# Designing a minibinder for a nuclear transport factor 2 family protein

The target is a nuclear transport factor 2 family protein from the cyanobacterium Chamaesiphon, and the sequence shown may be one domain of it.

Target: MKTTISNNVSTSSTEPLILKIDIQGIHEPIIYEYFARLNNGEFTATAELFAAQGCLNPPFDKQLQGREAIAQYLEKEAKGIKFLPEYGEILTSVGTASSLDSCDRTQYQIQGKVEINWFTVNISWSMQLNSAKEIMLIEVKLLADLEDLLSFSRI

Starting binder: NEEEEEEEEEFERMLDEILRRFLSPDTEEEIRELRERMLEIMRGMTRLERGAFLTFLAVELAQ

Co-folded model of the target and the binder:
């Protein structure tokens, strides 16, 4: 799988804007579609992947609730950014008493990079999908949390 | 407008804290020059880009 090495030569992809995404450990098509739409600048269509009351927690802004707020944010803030998810894992939410008490969400933790102009930062996405495969929550955090970096409690 | 001024002050404050946290006080002249260059770089950025840039800067300086 790491042989996707779209690293050296993209000879099989002659079309512009073909961005091949391979997230090790993640096979959910909705997650792949999310990043594909983001990278293609299709922000309204990206927001449509969310449930009607779905939320996006951006790294430097308050939570955004609902498709319209999410689309507006992405249109304003995400243009020109390349989202490069690399690997992830499934963290199933389970009820405390039995397997499930009421919240049938599948949680994914994804890590990778974003490329902004001439610099790159490490980033993570926590994503929750409902049983209908709609995104209920995406929480975005840079791996070097700025608030943590500015704390004096670190040694 | 007022919202943009508050945003710029917020990011200026964050830059100042990063520089104070990770650079030596004995290099104040260099810090002032670096601060002015960083503010210039951020001037054309969106809020997301500025936050990401400052995170990148903090990581580079912490090494």
């Amino acid at each position: 799988m790491k042989t996707t090495i779209s690293n050296n030569v993209s000879t099989s992809s002659t079309e512009p804007l073909i961005l091949k995404i391979d997230i090790q450990g993640i096979h959910e098509p909705i997650i792949y579609e999310y990043f594909a739409r983001l990278n293609n600048g299709e922000f309204t269509a990206t927001a449509e992947l969310f449930a009607a009351q779905g939320c996006l927690n951006p790294p430097f802004d308050k939570q955004l609730q609902g498709r319209e707020a999410i689309a507006q944010y992405l249109e304003k803030e995400a243009k020109g950014i390349k989202f490069l998810p690399e690997y992830g894992e499934i963290l199933t939410s389970v009820g405390t008493a039995s397997s499930l008490d009421s919240c049938d969400r599948t949680q994914y933790q994804i890590q990778g990079k974003v490329e902004i102009n001439w610099f790159t930062v490490n980033i993570s996405w926590s994503m929750q999908l409902n049983s209908a495969k709609e995104i209920m929550l995406i929480e975005v955090k840079l791996l070097a949390d700025l608030e943590d970096l500015l704390s004096f409690s670190r040694i | 407008n007022e919202e943009e001024e508050e945003e710029e002050e917020e990011f200026e404050r964050m830059l100042d804290e990063i520089l104070r946290r990770f650079l030596s006080p004995d290099t104040e002249e260099e810090i002032r020059e670096l601060r002015e260059r960083m503010l210039e770089i951020m001037r054309g950025m969106t809020r997301l880009e500025r936050g990401a840039f400052l995170t990148f800067l903090a990581v580079e300086l912490a090494q």

Every structure and every outcome below is computed by a model; none has been measured in a laboratory.

## L48N and F53Y

What happens when two side chains in the binder's helix 3 become more polar, with leucine 48 turned into asparagine and phenylalanine 53 into tyrosine? The double mutant ranks far worse than the starting design, which remains the incumbent. Leu48 sits against the target's Pro59, Phe60, Glu77 and Ile81. Asn48 instead hydrogen-bonds to Tyr73, Glu77 and the backbone of Phe60, losing its contact with Pro59 and Ile81. Tyr53 still rests on Trp118 and Phe119, as Phe53 does. The new hydrogen bonds probably don't repay the lost greasy contact, though the trial can't separate the two edits.

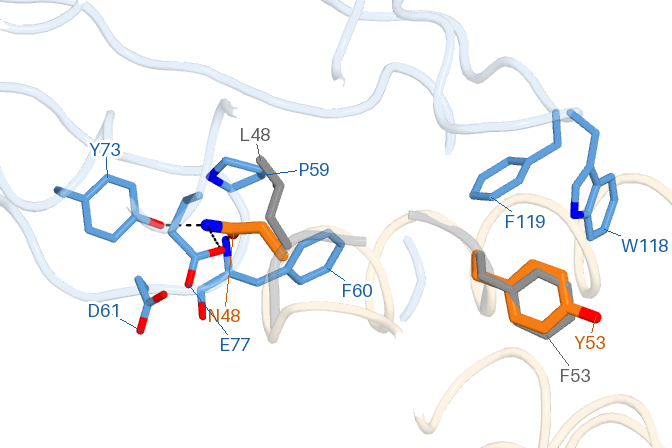
L48N and F53Y near the target's Pro59, Phe60, Tyr73, Glu77, Trp118 and Phe119, with the old side chains gray, the new ones orange and the target blue. Only one of the repeated predictions is pictured each time, with dashes for its possible hydrogen bonds; some don't hold up in repeat predictions, and the text doesn't count them.

## F56D

Can helix 3 take a negative charge in place of an aromatic ring at position 56? By the model, this mutant is less likely to bind, and the incumbent stays. Phe56 lies against the target's Phe119. Asp56 still reaches that residue, but a small charged group is a poor partner for an aromatic ring, which is the likely reason for the drop.

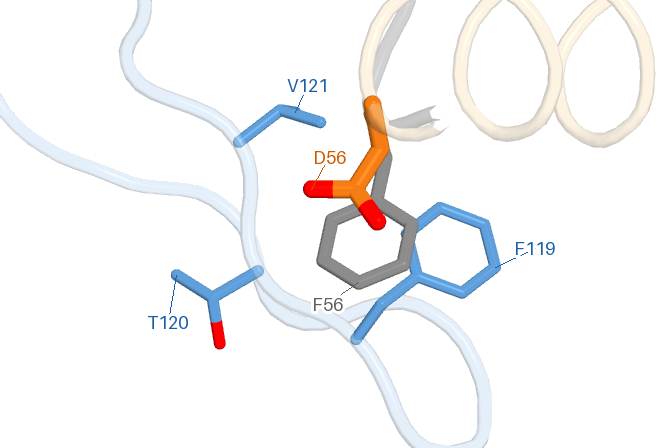
F56D beside the target's Phe119, Thr120 and Val121.

## R21I

Does it matter if a long, positively charged arginine in helix 1 becomes a shorter, greasy isoleucine? Hardly: the mutant ranks about the same, so the incumbent is kept. Arg21 makes only light contact with the target's Leu149, Ser151 and Arg154, and Ile21 keeps just a light touch on Leu149. With so little interaction at stake, a small effect is unsurprising.

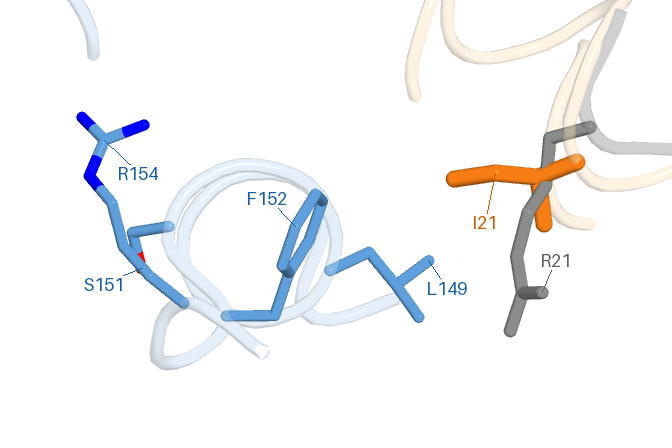
R21I near the target's Leu149, Ser151, Phe152 and Arg154.

## R47W and G51I

Could two bulkier, greasier side chains on helix 3 serve better than Arg47 and Gly51? This pair is expected to hurt, and the incumbent holds its place. Arg47 forms a salt bridge with the target's Asp61, and its side chain hydrogen-bonds to the backbone of Phe60. Trp47 has neither and only grazes the area. Ile51 does gain contact with Phe60, while Leu48 loses its own. The missing charge opposite Asp61 may explain the result, but G51I could contribute too.

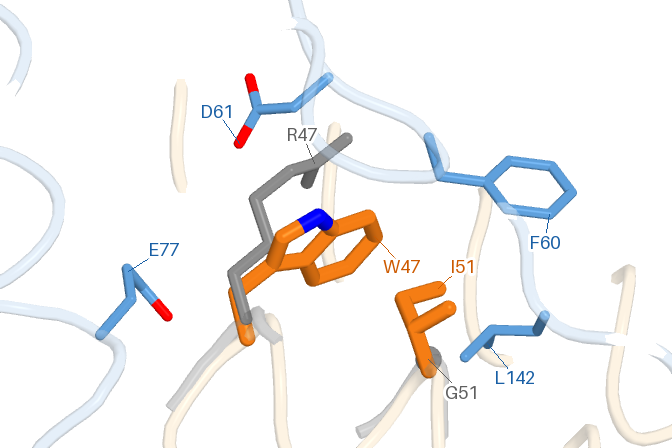
R47W and G51I near the target's Phe60, Asp61, Glu77 and Leu142.

## E49L and F56L

What if positions 49 and 56, both on helix 3, become leucine together? The double mutant ranks far worse, leaving the incumbent in place. In the incumbent, Glu49 lies along the target's Ile116 and Phe56 against Phe119. For the mutant, the model settles on no reliable placement, so there are no new contacts to compare, and neither edit can be singled out.

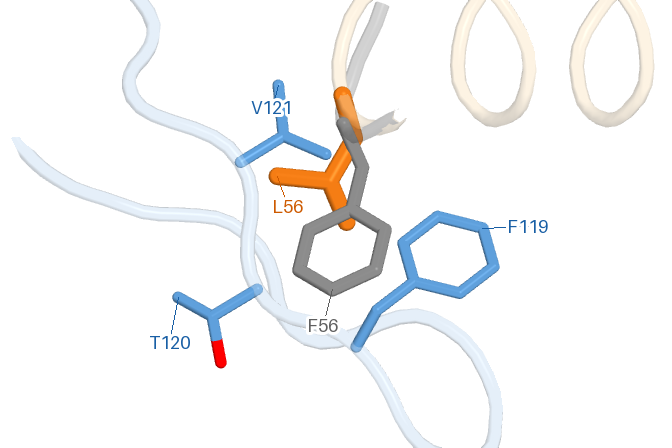
F56L near the target's Phe119, Thr120 and Val121.

## T46F

How does the loop before helix 3 respond when small, polar Thr46 becomes a large phenylalanine? Badly, by the model: the mutant is expected to be a far weaker binder, and the incumbent is unchanged. Thr46 hydrogen-bonds to the target's Glu77. Phenylalanine's side chain can't do that, and its bulk may not fit here. Again the model gives no trustworthy arrangement, so the contacts can't confirm this.

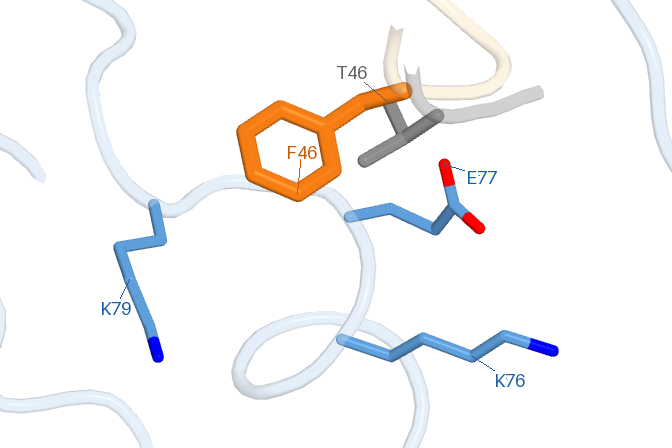
T46F near the target's Lys76, Glu77 and Lys79.

## E49Q

Does Glu49 need its negative charge, or will glutamine, similar in size but neutral, do as well? The swap ranks about level, and the incumbent carries on. Both side chains lie against the target's Ile116, which suggests that the charge itself contributes little here.

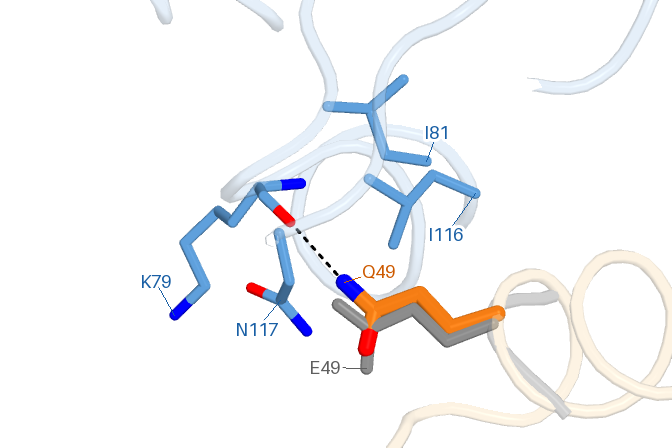
E49Q near the target's Lys79, Ile81, Ile116 and Asn117.

## A52Y

What does a large aromatic side chain do in place of the tiny Ala52 on helix 3? The mutant is expected to be a stronger binder, and it becomes the new incumbent. Ala52 touches only the target's Phe119. Tyr52 reaches Pro59, Phe60, Ile81, Val114, Ile116, Val121 and Ile123, a largely greasy surface that plausibly rewards a big ring. The binder also shifts on the target, and Glu17 and Ile18 in helix 1 lose contacts, so the gain may not come from Tyr52 alone.

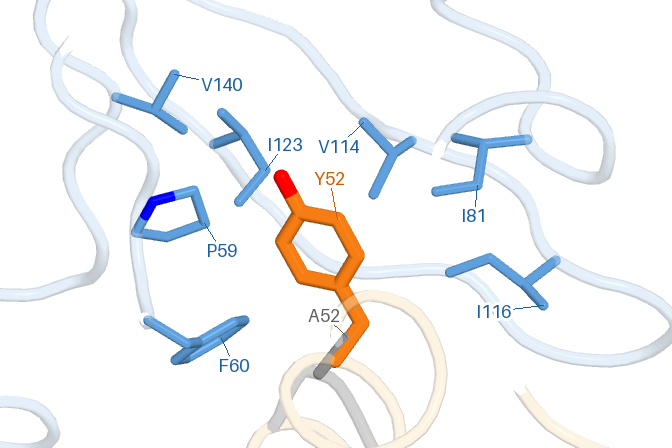
A52Y among the target's Pro59, Phe60, Ile81, Val114, Ile116, Ile123 and Val140.

## L48I

With Tyr52 now in place, can Leu48 be exchanged for isoleucine, which has the same atoms in a different shape? This mutant ranks worse, so the incumbent stays. Ile48 still meets the target's Phe60 and Glu77, and its backbone keeps a hydrogen bond to Glu77, but contact with Pro59 and Ile81 is gone. Since the two side chains are about equally greasy, shape is the likelier cause.

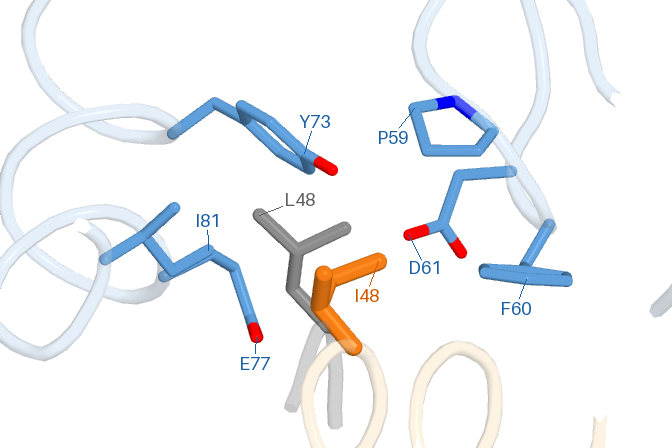
L48I near the target's Pro59, Phe60, Asp61, Tyr73, Glu77 and Ile81.

## R21Y and E49Q

Do tyrosine at position 21 in helix 1 and glutamine at position 49 in helix 3 add up to something together? The model sees no real difference, and the incumbent is retained. Tyr21 lies more firmly against the target's Leu149 than Arg21 does, and Gln49 gains a hydrogen bond to the backbone of Lys79 while keeping Ile81 and Ile116. Thr46, however, loses its contact with Glu77. The contacts don't show why the additions fail to count.

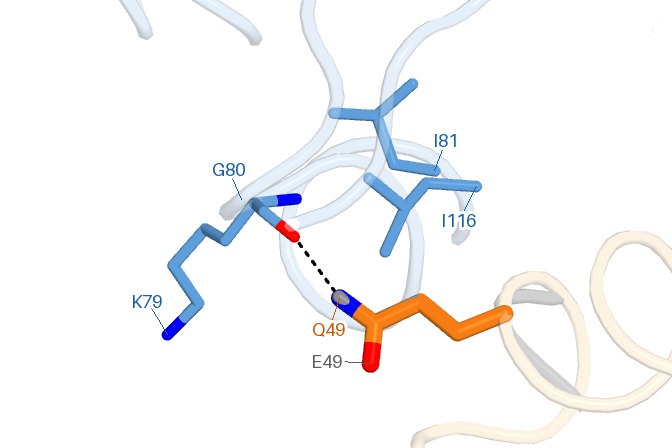
E49Q near the target's Lys79, Gly80, Ile81 and Ile116.

## M14S

Is the greasy Met14 in helix 1 needed, or will a small, polar serine do? The mutant comes out about even, and the incumbent stands. Both residues touch the target's Phe152, so the position appears tolerant, at least of this change.

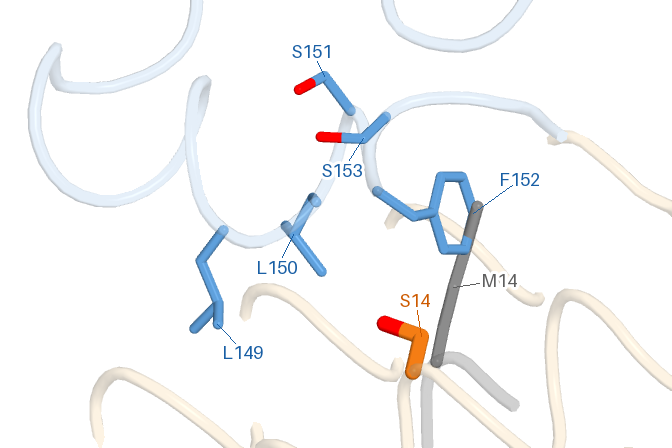
M14S near the target's Leu149, Leu150, Ser151, Phe152 and Ser153.

## M14I and F56W

What if Met14 becomes isoleucine while Phe56 on helix 3 grows into tryptophan? This double mutant ranks better and takes over as the incumbent. Ile14 gives up Phe152 for a faint touch on the target's Leu149 and Leu150. Trp56 keeps the same partners as Phe56, Trp118 and Phe119, but offers them a larger aromatic surface. That could be the source of the gain, although the edits were never tried apart.

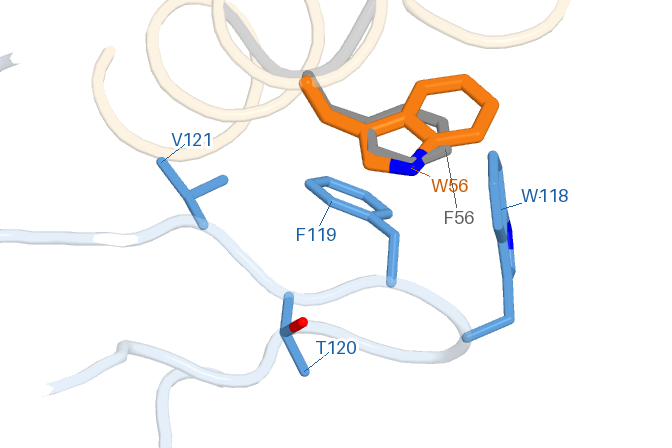
F56W near the target's Trp118, Phe119, Thr120 and Val121.

## E49D and L54A

Can helix 3 afford two shorter side chains, aspartate at 49 and alanine at 54? The pair is expected to hurt, and the incumbent remains. Asp49 still touches the target's Ile116, and position 54 makes only slight contact before and after. The visible losses are elsewhere: Glu17 and Arg21 let go of Leu149, and Thr55 of Leu150. Trimming the side chains may loosen the fit, but which edit matters is unclear.

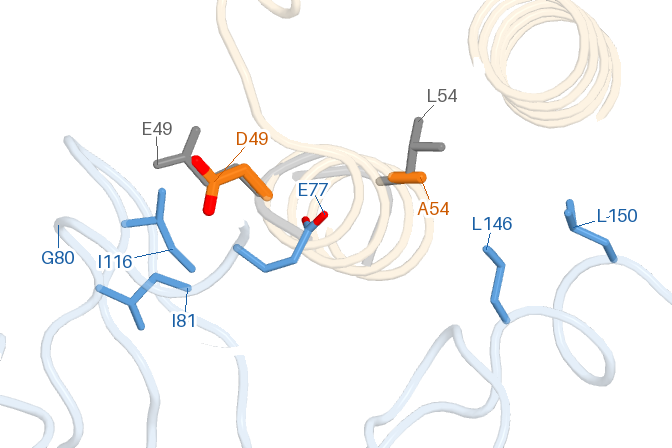
E49D and L54A near the target's Glu77, Gly80, Ile81, Ile116, Leu146 and Leu150.

## R47K and T55V

Will lysine stand in for Arg47 if Thr55, also on helix 3, becomes the greasier valine? The double mutant ranks about the same, and the incumbent is kept. Lys47 preserves the salt bridge with the target's Asp61 but loses the side-chain hydrogen bond to the backbone of Phe60. Val55 keeps Val121 and adds Phe60, Leu142 and Phe152, while losing Leu150. Keeping the positive charge probably helps limit the damage, though one edit could be masking the other.

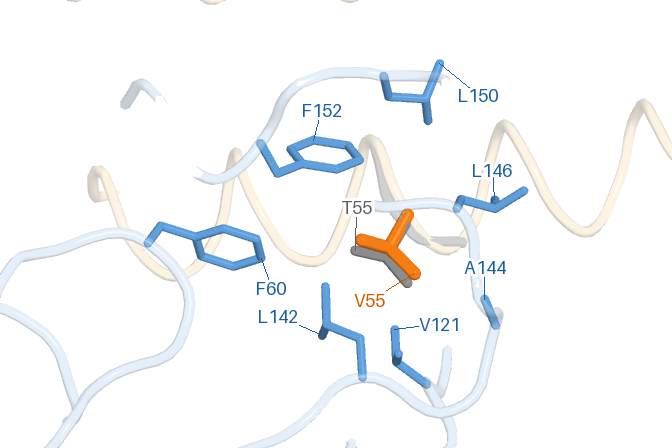
T55V near the target's Phe60, Val121, Leu142, Ala144, Leu146, Leu150 and Phe152.

## Y52W

Does an even larger ring improve on Tyr52? Tryptophan makes no clear difference by the model, so the incumbent stays. Trp52 keeps every contact of Tyr52 except the target's Ile81. Either large aromatic side chain seems to suit this greasy surface.

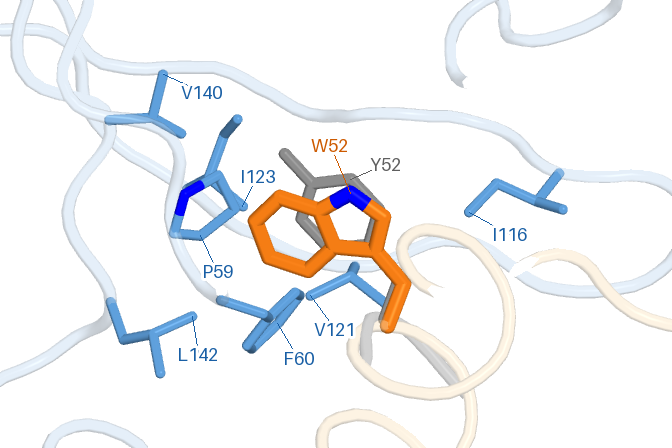
Y52W near the target's Pro59, Phe60, Ile116, Val121, Ile123, Val140 and Leu142.

## R21D and L48M

What do aspartate at position 21 and methionine at position 48 do together? They make a mutant that is less likely to bind, by the model, and the incumbent is unchanged. Asp21 has a weaker hold on the target's Leu149. Met48 gains Tyr73 and keeps Glu77 and Ile81, but loses Pro59 and Phe60. Those losses may be to blame, with the share of each edit unknown.

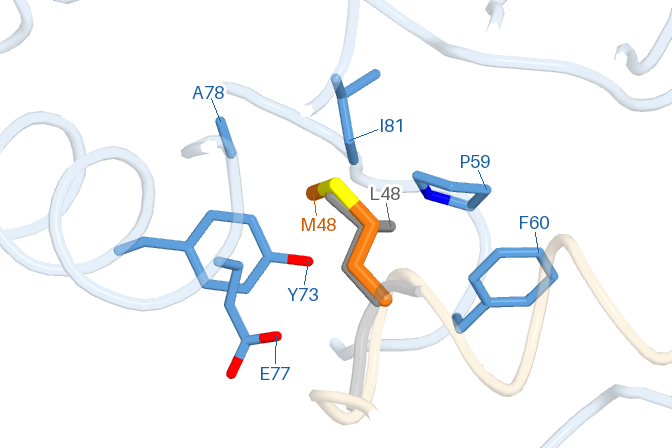
L48M near the target's Pro59, Phe60, Tyr73, Glu77, Ala78 and Ile81.

## L48V and E49D

Can two neighbors on helix 3 both shrink, Leu48 to valine and Glu49 to aspartate? This mutant ranks worse, and the incumbent holds. Val48 touches Tyr73 and Glu77 but no longer reaches the target's Pro59, Phe60 or Ile81, while Asp49 is left with only faint contacts. Smaller side chains probably cover less of the surface, but the two effects can't be separated.

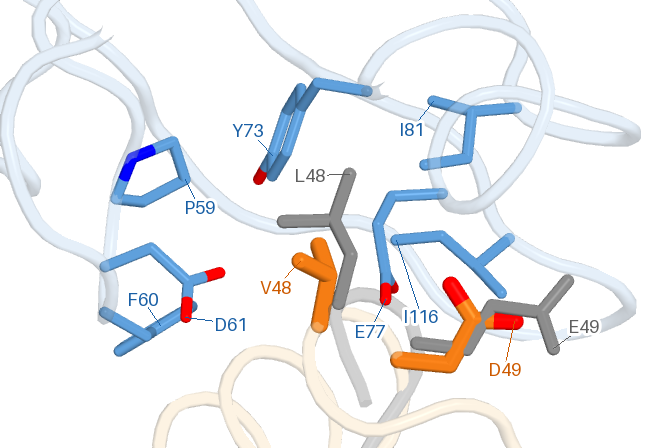
L48V and E49D near the target's Pro59, Phe60, Asp61, Tyr73, Glu77, Ile81 and Ile116.

## The best design

The overall best is the starting design with A52Y, M14I and F56W, and it is predicted to bind better than the start.

Final binder: NEEEEEEEEEFERILDEILRRFLSPDTEEEIRELRERMLEIMRGMTRLERGYFLTWLAVELAQ

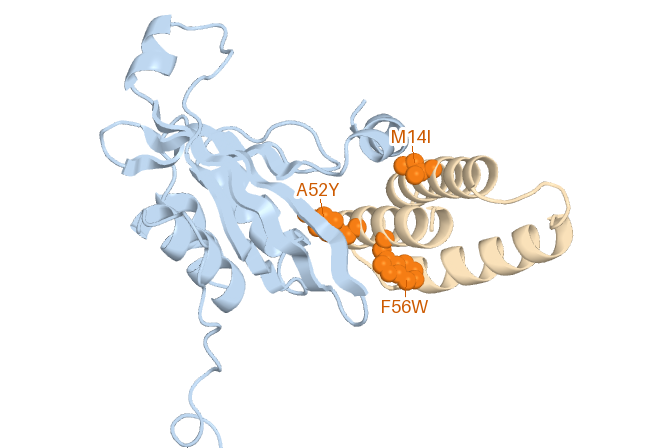
The whole final complex, with the target pale blue, the binder pale orange, and the side chains that differ from the start shown as orange spheres.

## What this target wants from a binder

The predictions favor a helix 3 that carries most of the interface. Position 52 wants a large aromatic side chain over the greasy patch around Ile116 and Ile123; tyrosine and tryptophan rank alike. Position 56, facing Trp118 and Phe119, also appears to want an aromatic ring. Aspartate hurts there, while the cases for tryptophan and against leucine each rest on a paired trial.

Position 48 favors leucine. All four replacements rank worse and lose contact with Pro59, though only isoleucine was tried alone. Position 47 seems to want a positive charge facing Asp61, again judged from paired edits. At position 46, keep the small, polar threonine near Glu77 and avoid phenylalanine.

Position 49 accepts glutamate or glutamine, whereas aspartate and leucine appear only in pairs that rank worse. Helix 1 looks more forgiving: serine at 14 and isoleucine at 21 change little. The predictions therefore favor spending effort on helix 3 first, filling the greasy patch with large rings while preserving the polar contacts at its edge.